Researcher: The target is a DUF177 domain-containing protein from the Terrabacteria group: MKIDLRKLYSLASVDVDGVITFPEERLKSAGIIRLEDVNVHGKAIINYEDEIELDLDLSGKMYLPCAISLEEVEVPFATKIEEIIGENNINNNFYLDLSDILWENIVLEIPIKVVKEGVQLETSSGKGWSVEEN

The starting nanobody, numbered sequentially, is: QVQLQESGGGLVQSGGSLRLSCAASRNSSSILTMGWYRQAPGNQRELVASILSNGRTNYVDSVKGRFTISRDIAENTVYLQMNSLNPEDTAVYYCKGLFEVDGSLTFYWGKGTQVTVSS

Predicted structure:
Amino acid sequence: MKIDLRKLYSLASVDVDGVITFPEERLKSAGIIRLEDVNVHGKAIINYEDEIELDLDLSGKMYLPCAISLEEVEVPFATKIEEIIGENNINNNFYLDLSDILWENIVLEIPIKVVKEGVQLETSSGKGWSVEEN
Amino acid sequence: QVQLQESGGGLVQSGGSLRLSCAASRNSSSILTMGWYRQAPGNQRELVASILSNGRTNYVDSVKGRFTISRDIAENTVYLQMNSLNPEDTAVYYCKGLFEVDGSLTFYWGKGTQVTVSS
């Protein structure tokens, strides 16, 4: 997902709207089984300091392995991106590529541990009782 | 590739006026934005005024009503008309522009022009 910098500086504002996907290599290295419905809505503007500001809503569904059973768990996410883009990201480019910024914000939404509802630990527990998760 | 040249700085008494000019060396460039920045000793460089390619202007609050940015598209020149100057306007004034050059967008800075306002 890319912003045309010539258009942005000409109009002072551009809409950002669409669906984005990421390479499977990225998903694997982050421990994500798959991503679905990753939507971006918002604006890029030129602020009063002549800087690019992003004001984006990012949402979607990530599918993660259950910490106990390794079965797939759907984890919805929604977050806001409010960022200033430095000049180094502008120089020598026609386009601002949002892929890395969007990915970094998705990674921040990954919970440390997920457990599928109804799944319980059955390893090395005593007779008739189970160990609580940590 | 692009050279920005400021002129019109100097010494002026409080309440006086100056007009700064910034000429770009390239005649057929796509100029996306031009602006004036200033830096007083011991301070960070700050935006004073800017003008986008669509004509939208912006000013820092301390200069509103006193300073006017304008441009001459045919001459690739931007101006800063500075009226009702006070000693706090004393600074080096820099021109900055964003240009499309050889398939790339690049910021260029001028070398600066000194403005000194005596009390």

Modeller: Every structure and outcome here is a computer prediction, with no laboratory measurement behind it.

Researcher: What do Glu100→Asp, Leu105→Phe and Thr106→Asp do in the nanobody's CDR3?

Modeller: Predicted affinity falls. Neither this variant nor the start has a reliable pose, so contacts cannot explain why.

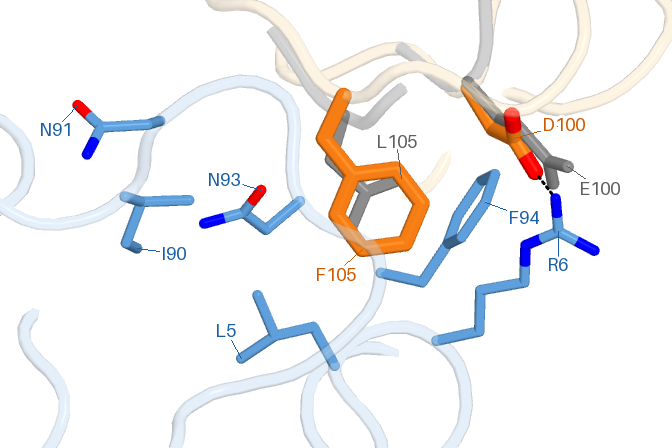
Leu105→Phe and Glu100→Asp with target Leu5, Arg6 and Phe94, showing old side chains in gray, new in orange and target residues in blue. Each close-up shows one of several predicted models, with close polar atoms joined by dashes; the description keeps to bonds found in a majority of the models.

Researcher: And Thr33→Lys, in CDR1?

Modeller: It is expected to enhance affinity, and becomes the incumbent. A credible pose emerges, with Lys33 lying against target Tyr9 and forming salt bridges to target Asp50 and Glu87. Its long, positive side chain probably anchors the nanobody at these acids in a way threonine cannot.

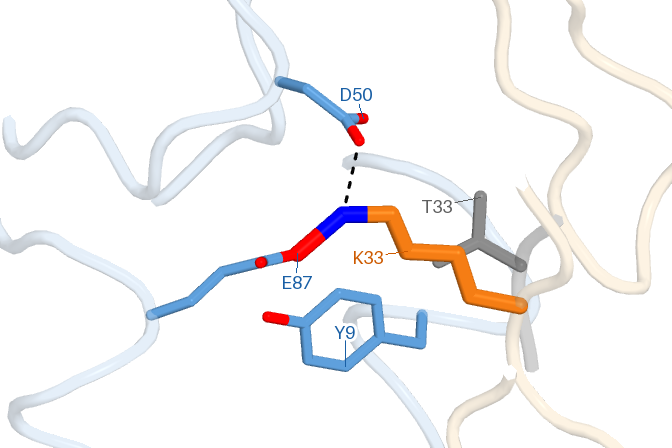
Thr33→Lys with target Tyr9, Asp50 and Glu87.

Researcher: What about Leu105→Pro, Thr106→Ser and Phe107→Asp in CDR3?

Modeller: Predicted affinity falls sharply, and the pose becomes uncertain. Leu105 rests on target Leu5 and Phe94, Thr106 grazes target Asn92, and Phe107 meets target Glu87. Proline may distort the loop, while aspartate could repel Glu87.

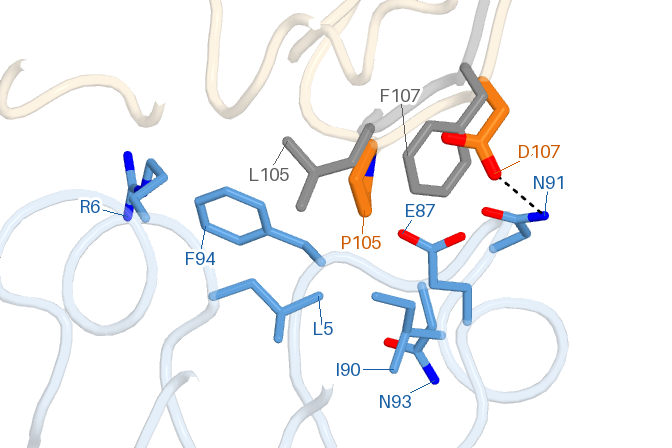
Leu105→Pro and Phe107→Asp with target Leu5, Glu87 and Phe94.

Researcher: Suppose we combine Leu32→Thr, Ser53→Gln and Thr106→Tyr?

Modeller: That variant underperforms in silico, with no dependable pose. In the incumbent, CDR1's Leu32 packs against target Arg6 and Tyr9, while CDR2's Ser53 hydrogen-bonds to target Ser10 and the Tyr9 backbone. Threonine may cover less of this helix, and glutamine may be too long.

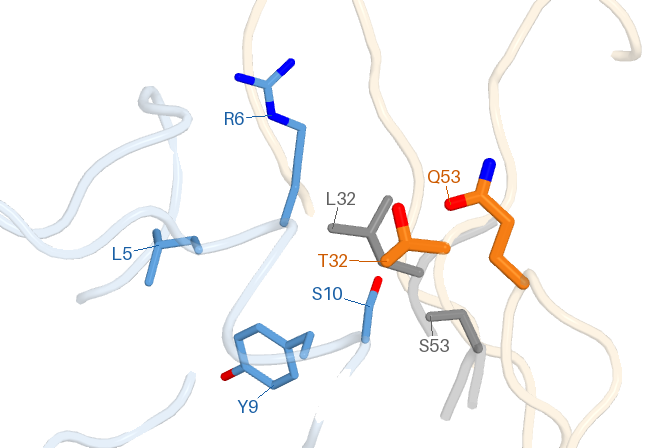
Leu32→Thr and Ser53→Gln with target Arg6, Tyr9 and Ser10.

Researcher: How about Asn54→Gly in CDR2 with Gly103→Asn in CDR3?

Modeller: Predicted affinity rises substantially, and both carry forward. Gly54 gives up asparagine's packing and hydrogen bond with target Ser10, but binder Ser53 now bonds to that residue's backbone. Asn103 sits against target Phe94, which glycine only brushed, and binder Leu105 gains target Asn93. Glycine may let CDR2 settle better, though either mutation could be responsible.

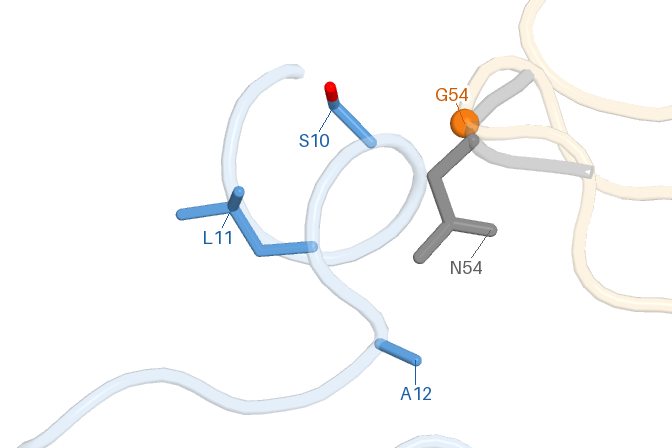
Asn54→Gly with target Ser10, Leu11 and Ala12.

Researcher: What happens with Glu100→Lys alone?

Modeller: It is predicted to be strongly deleterious. Glu100 lies against target Phe94, whereas lysine brings a positive charge close to target Arg6. Repulsion is the likely cost.

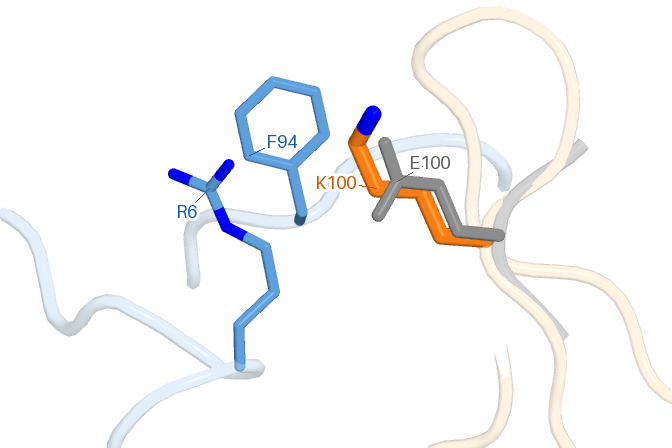
Glu100→Lys with target Arg6 and Phe94.

Researcher: And Asn58→Leu in CDR2, with Leu98→Glu and Phe107→Arg in CDR3?

Modeller: Together they are expected to reduce affinity greatly. Leu58 lacks asparagine's hydrogen bonds to target Asp50 and the Tyr48 backbone. Glu98 trades packing on target Tyr9 for a hydrogen bond, but approaches the like-charged target Glu87. Arg107 forms a salt bridge to Glu87 while losing target Ile90, and binder Lys33 loses its own bridge to Glu87. The added charges may disrupt an existing network.

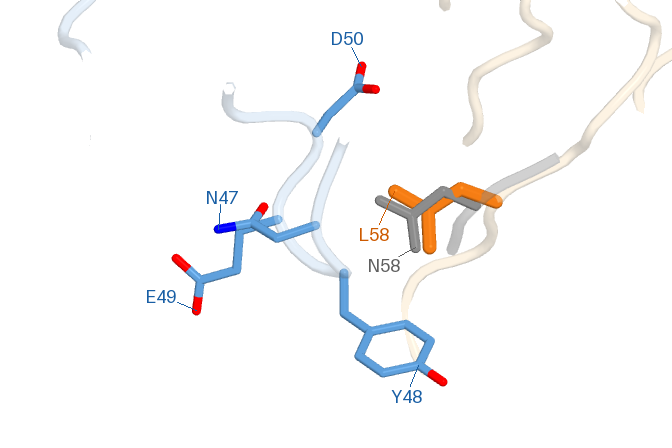
Asn58→Leu with target Tyr48 and Asp50.

Researcher: What of Asn58→Ser, Leu98→Phe and Asn103→Asp?

Modeller: This variant outperforms in silico and takes over as incumbent. Ser58 keeps contact with target Tyr48 without asparagine's hydrogen bonds, so those appear dispensable. Phe98 still meets target Tyr9, perhaps with a broader surface, while Asp103 only skims target Phe94. Binder Leu105 gains a backbone hydrogen bond with target Asn92, but so it does in the previous variant, so that cannot settle the explanation.

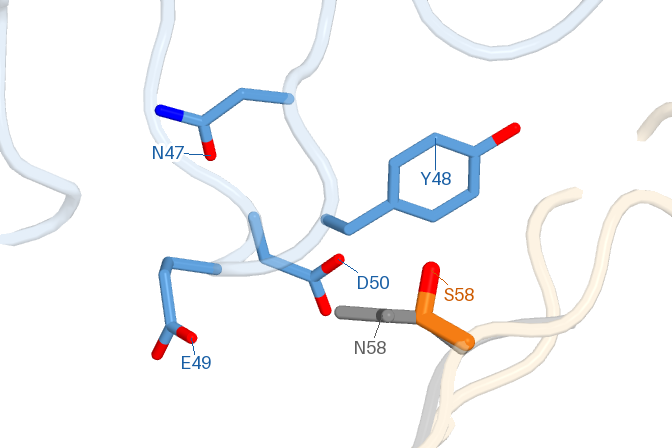
Asn58→Ser with target Tyr48 and Asp50.

Researcher: How do Ser50→Ile, Ser58→Phe and Ser104→Gly fare?

Modeller: Predicted affinity drops steeply. Ile50 loses serine's hydrogen bond to target Asp50, Phe58 stays on target Tyr48, and Gly104 loosens contact with target Asn92. Binder Lys33 and framework Tyr37 both release target Glu87, with Tyr37 switching to Asp50. Extra bulk in CDR2 may displace the polar network.

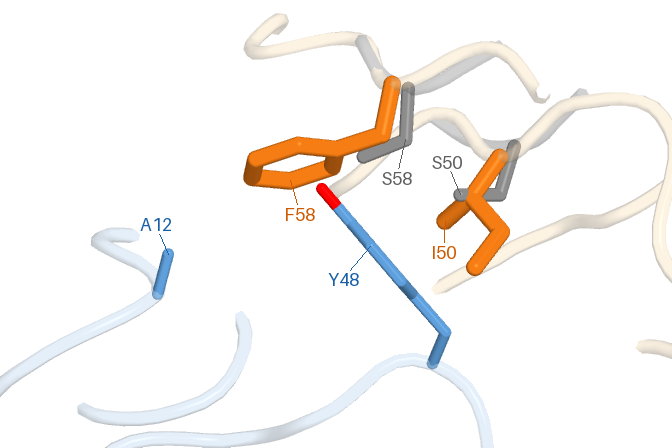
Ser58→Phe and Ser50→Ile with target Ala12 and Tyr48, the old binder overlaid on the new pose.

Researcher: And Gly54→Asn with Glu100→Tyr?

Modeller: The pair is predicted to be highly deleterious, leaving no trustworthy pose. Gly54 lightly touches target Tyr9 and Ser10, and Glu100 meets target Phe94. Asn54 allowed a pose earlier, which casts suspicion on tyrosine without isolating it.

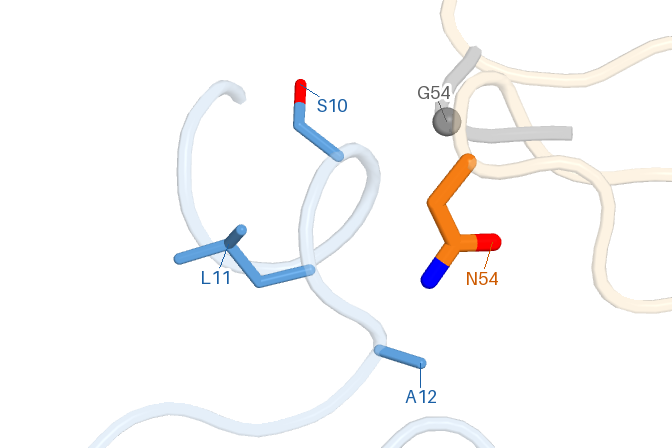
Gly54→Asn with target Ser10, Leu11 and Ala12.

Researcher: What about Ser58→Gly, Phe98→Val and Leu105→Val?

Modeller: The variant underperforms badly in silico, and the pose moves. Gly58 leaves target Tyr48, while Val98 stays on target Tyr9. Val105 gains target Arg6, Tyr9 and a backbone bond to Asn93, but loses Phe94. Binder Lys33 and Tyr37 again lose target Glu87. Smaller side chains may fail to brace the original orientation.

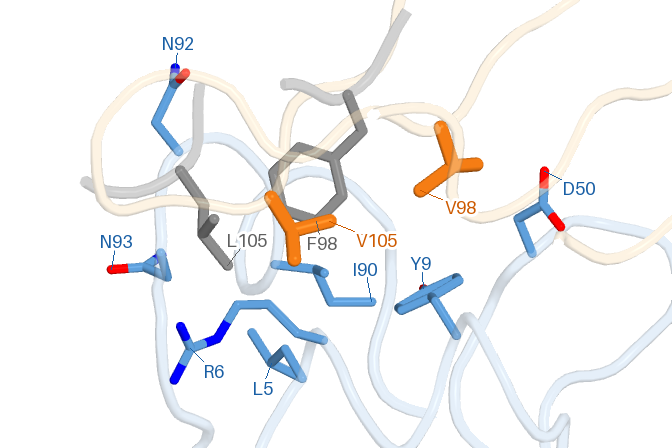
Leu105→Val and Phe98→Val with target Leu5, Arg6, Tyr9 and Asn93.

Researcher: Then Ser50→Arg with Ser58→Trp?

Modeller: They are expected to reduce affinity markedly. Arg50 makes no salt bridge to target Asp50, losing serine's hydrogen bond and merely grazing target Ile46. Trp58 remains on target Tyr48, but binder Tyr37, Leu47 and Leu52 lose target Glu87, Glu49 and Ile46 respectively. Crowding is a plausible cause.

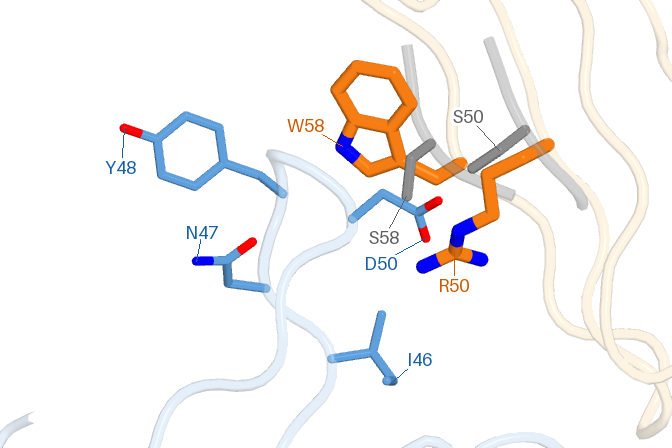
Ser58→Trp and Ser50→Arg with target Ile46, Tyr48 and Asp50.

Researcher: How about Lys33→Asn, Leu52→Ala and Leu105→Tyr?

Modeller: Predicted affinity plunges, and no convincing pose remains. Asparagine cannot make Lys33's salt bridges, alanine probably cannot span target Tyr9 and Ile46 as Leu52 does, and tyrosine may fit poorly between target Leu5 and Phe94. Their shares cannot be separated.

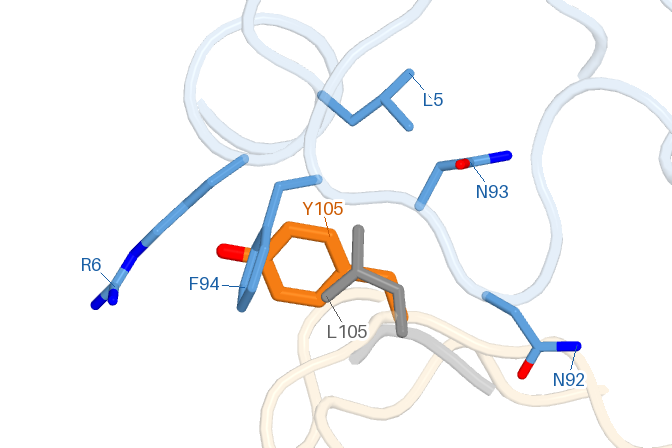
Leu105→Tyr with target Leu5, Asn92 and Phe94.

Researcher: And Ser50→Ala by itself?

Modeller: It is predicted to be deleterious. Removing the hydroxyl breaks the hydrogen bond to target Asp50. Binder Tyr37 also loses target Glu87, and Phe107 loses target Ile90, suggesting that serine helps position the wider interface.

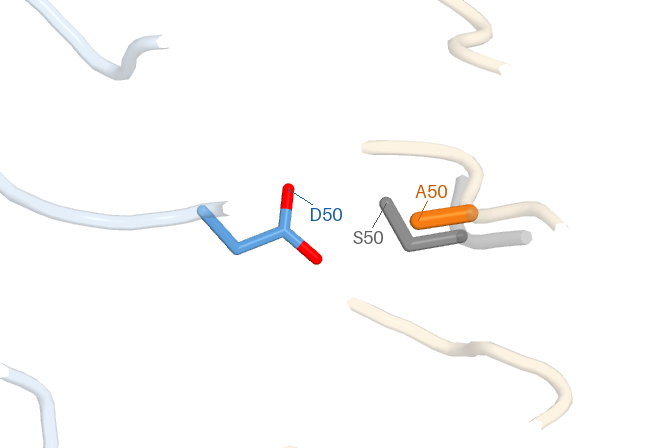
Ser50→Ala with target Asp50.

Researcher: What do Gly54→Asn, Ser58→Asn and Thr106→Gln give?

Modeller: A large fall in predicted affinity. The asparagines regain hydrogen bonds to target Ser10 and Asp50 respectively, and Gln106 brushes target Asn92. However, binder Ser53 loses its bond to the Ser10 backbone, Arg56 its salt bridge to Asp50, and Phe107 its contact with target Ile90. The asparagines may compete with better-placed neighbours.

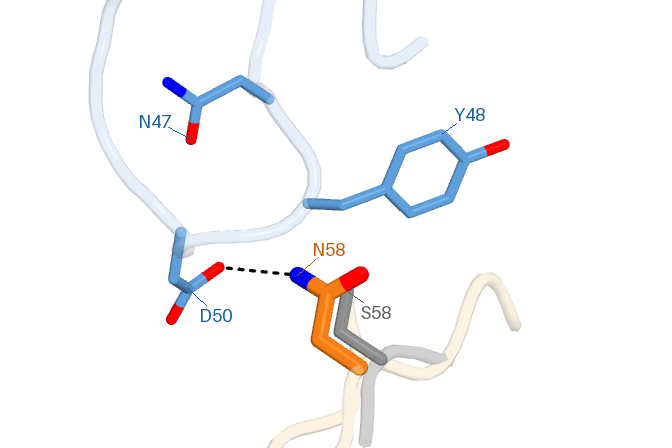
Ser58→Asn with target Asn47, Tyr48 and Asp50.

Researcher: Which design is best overall?

Modeller: The one carrying Thr33→Lys, Asn54→Gly, Asn58→Ser, Leu98→Phe and Gly103→Asp. It far outperforms the start in silico, although its predicted interface is only moderately confident.

Its sequence is: QVQLQESGGGLVQSGGSLRLSCAASRNSSSILKMGWYRQAPGNQRELVASILSGGRTSYVDSVKGRFTISRDIAENTVYLQMNSLNPEDTAVYYCKGFFEVDDSLTFYWGKGTQVTVSS

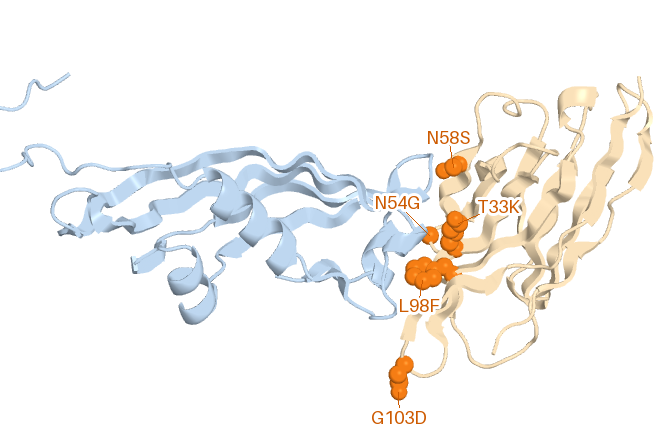
The final complex, with the target pale blue, the binder pale orange and side chains differing from the start as orange spheres.

Researcher: What does this target want from a binder?

Modeller: The predictions favor a polar network around its Asp50 and Glu87. Binder Lys33 bridges both, supported by Ser50 and Arg56 at Asp50, and Tyr37 and Lys96 at Glu87. Single mutations support lysine at 33, a small hydroxyl side chain at 50, and glutamate over lysine at 100, near target Arg6.

Combined mutations suggest, less firmly, keeping hydrophobic binder residues Leu32, Leu52 and Phe98 around target Tyr9, Leu105 against target Leu5 and Phe94, and Phe107 against target Ile90. Small Ser53, Gly54 and Ser58 appear to suit CDR2. The predictions discourage bulk at binder positions 50 and 58, acids near target Glu87, and new hydrogen bonds that displace established contacts.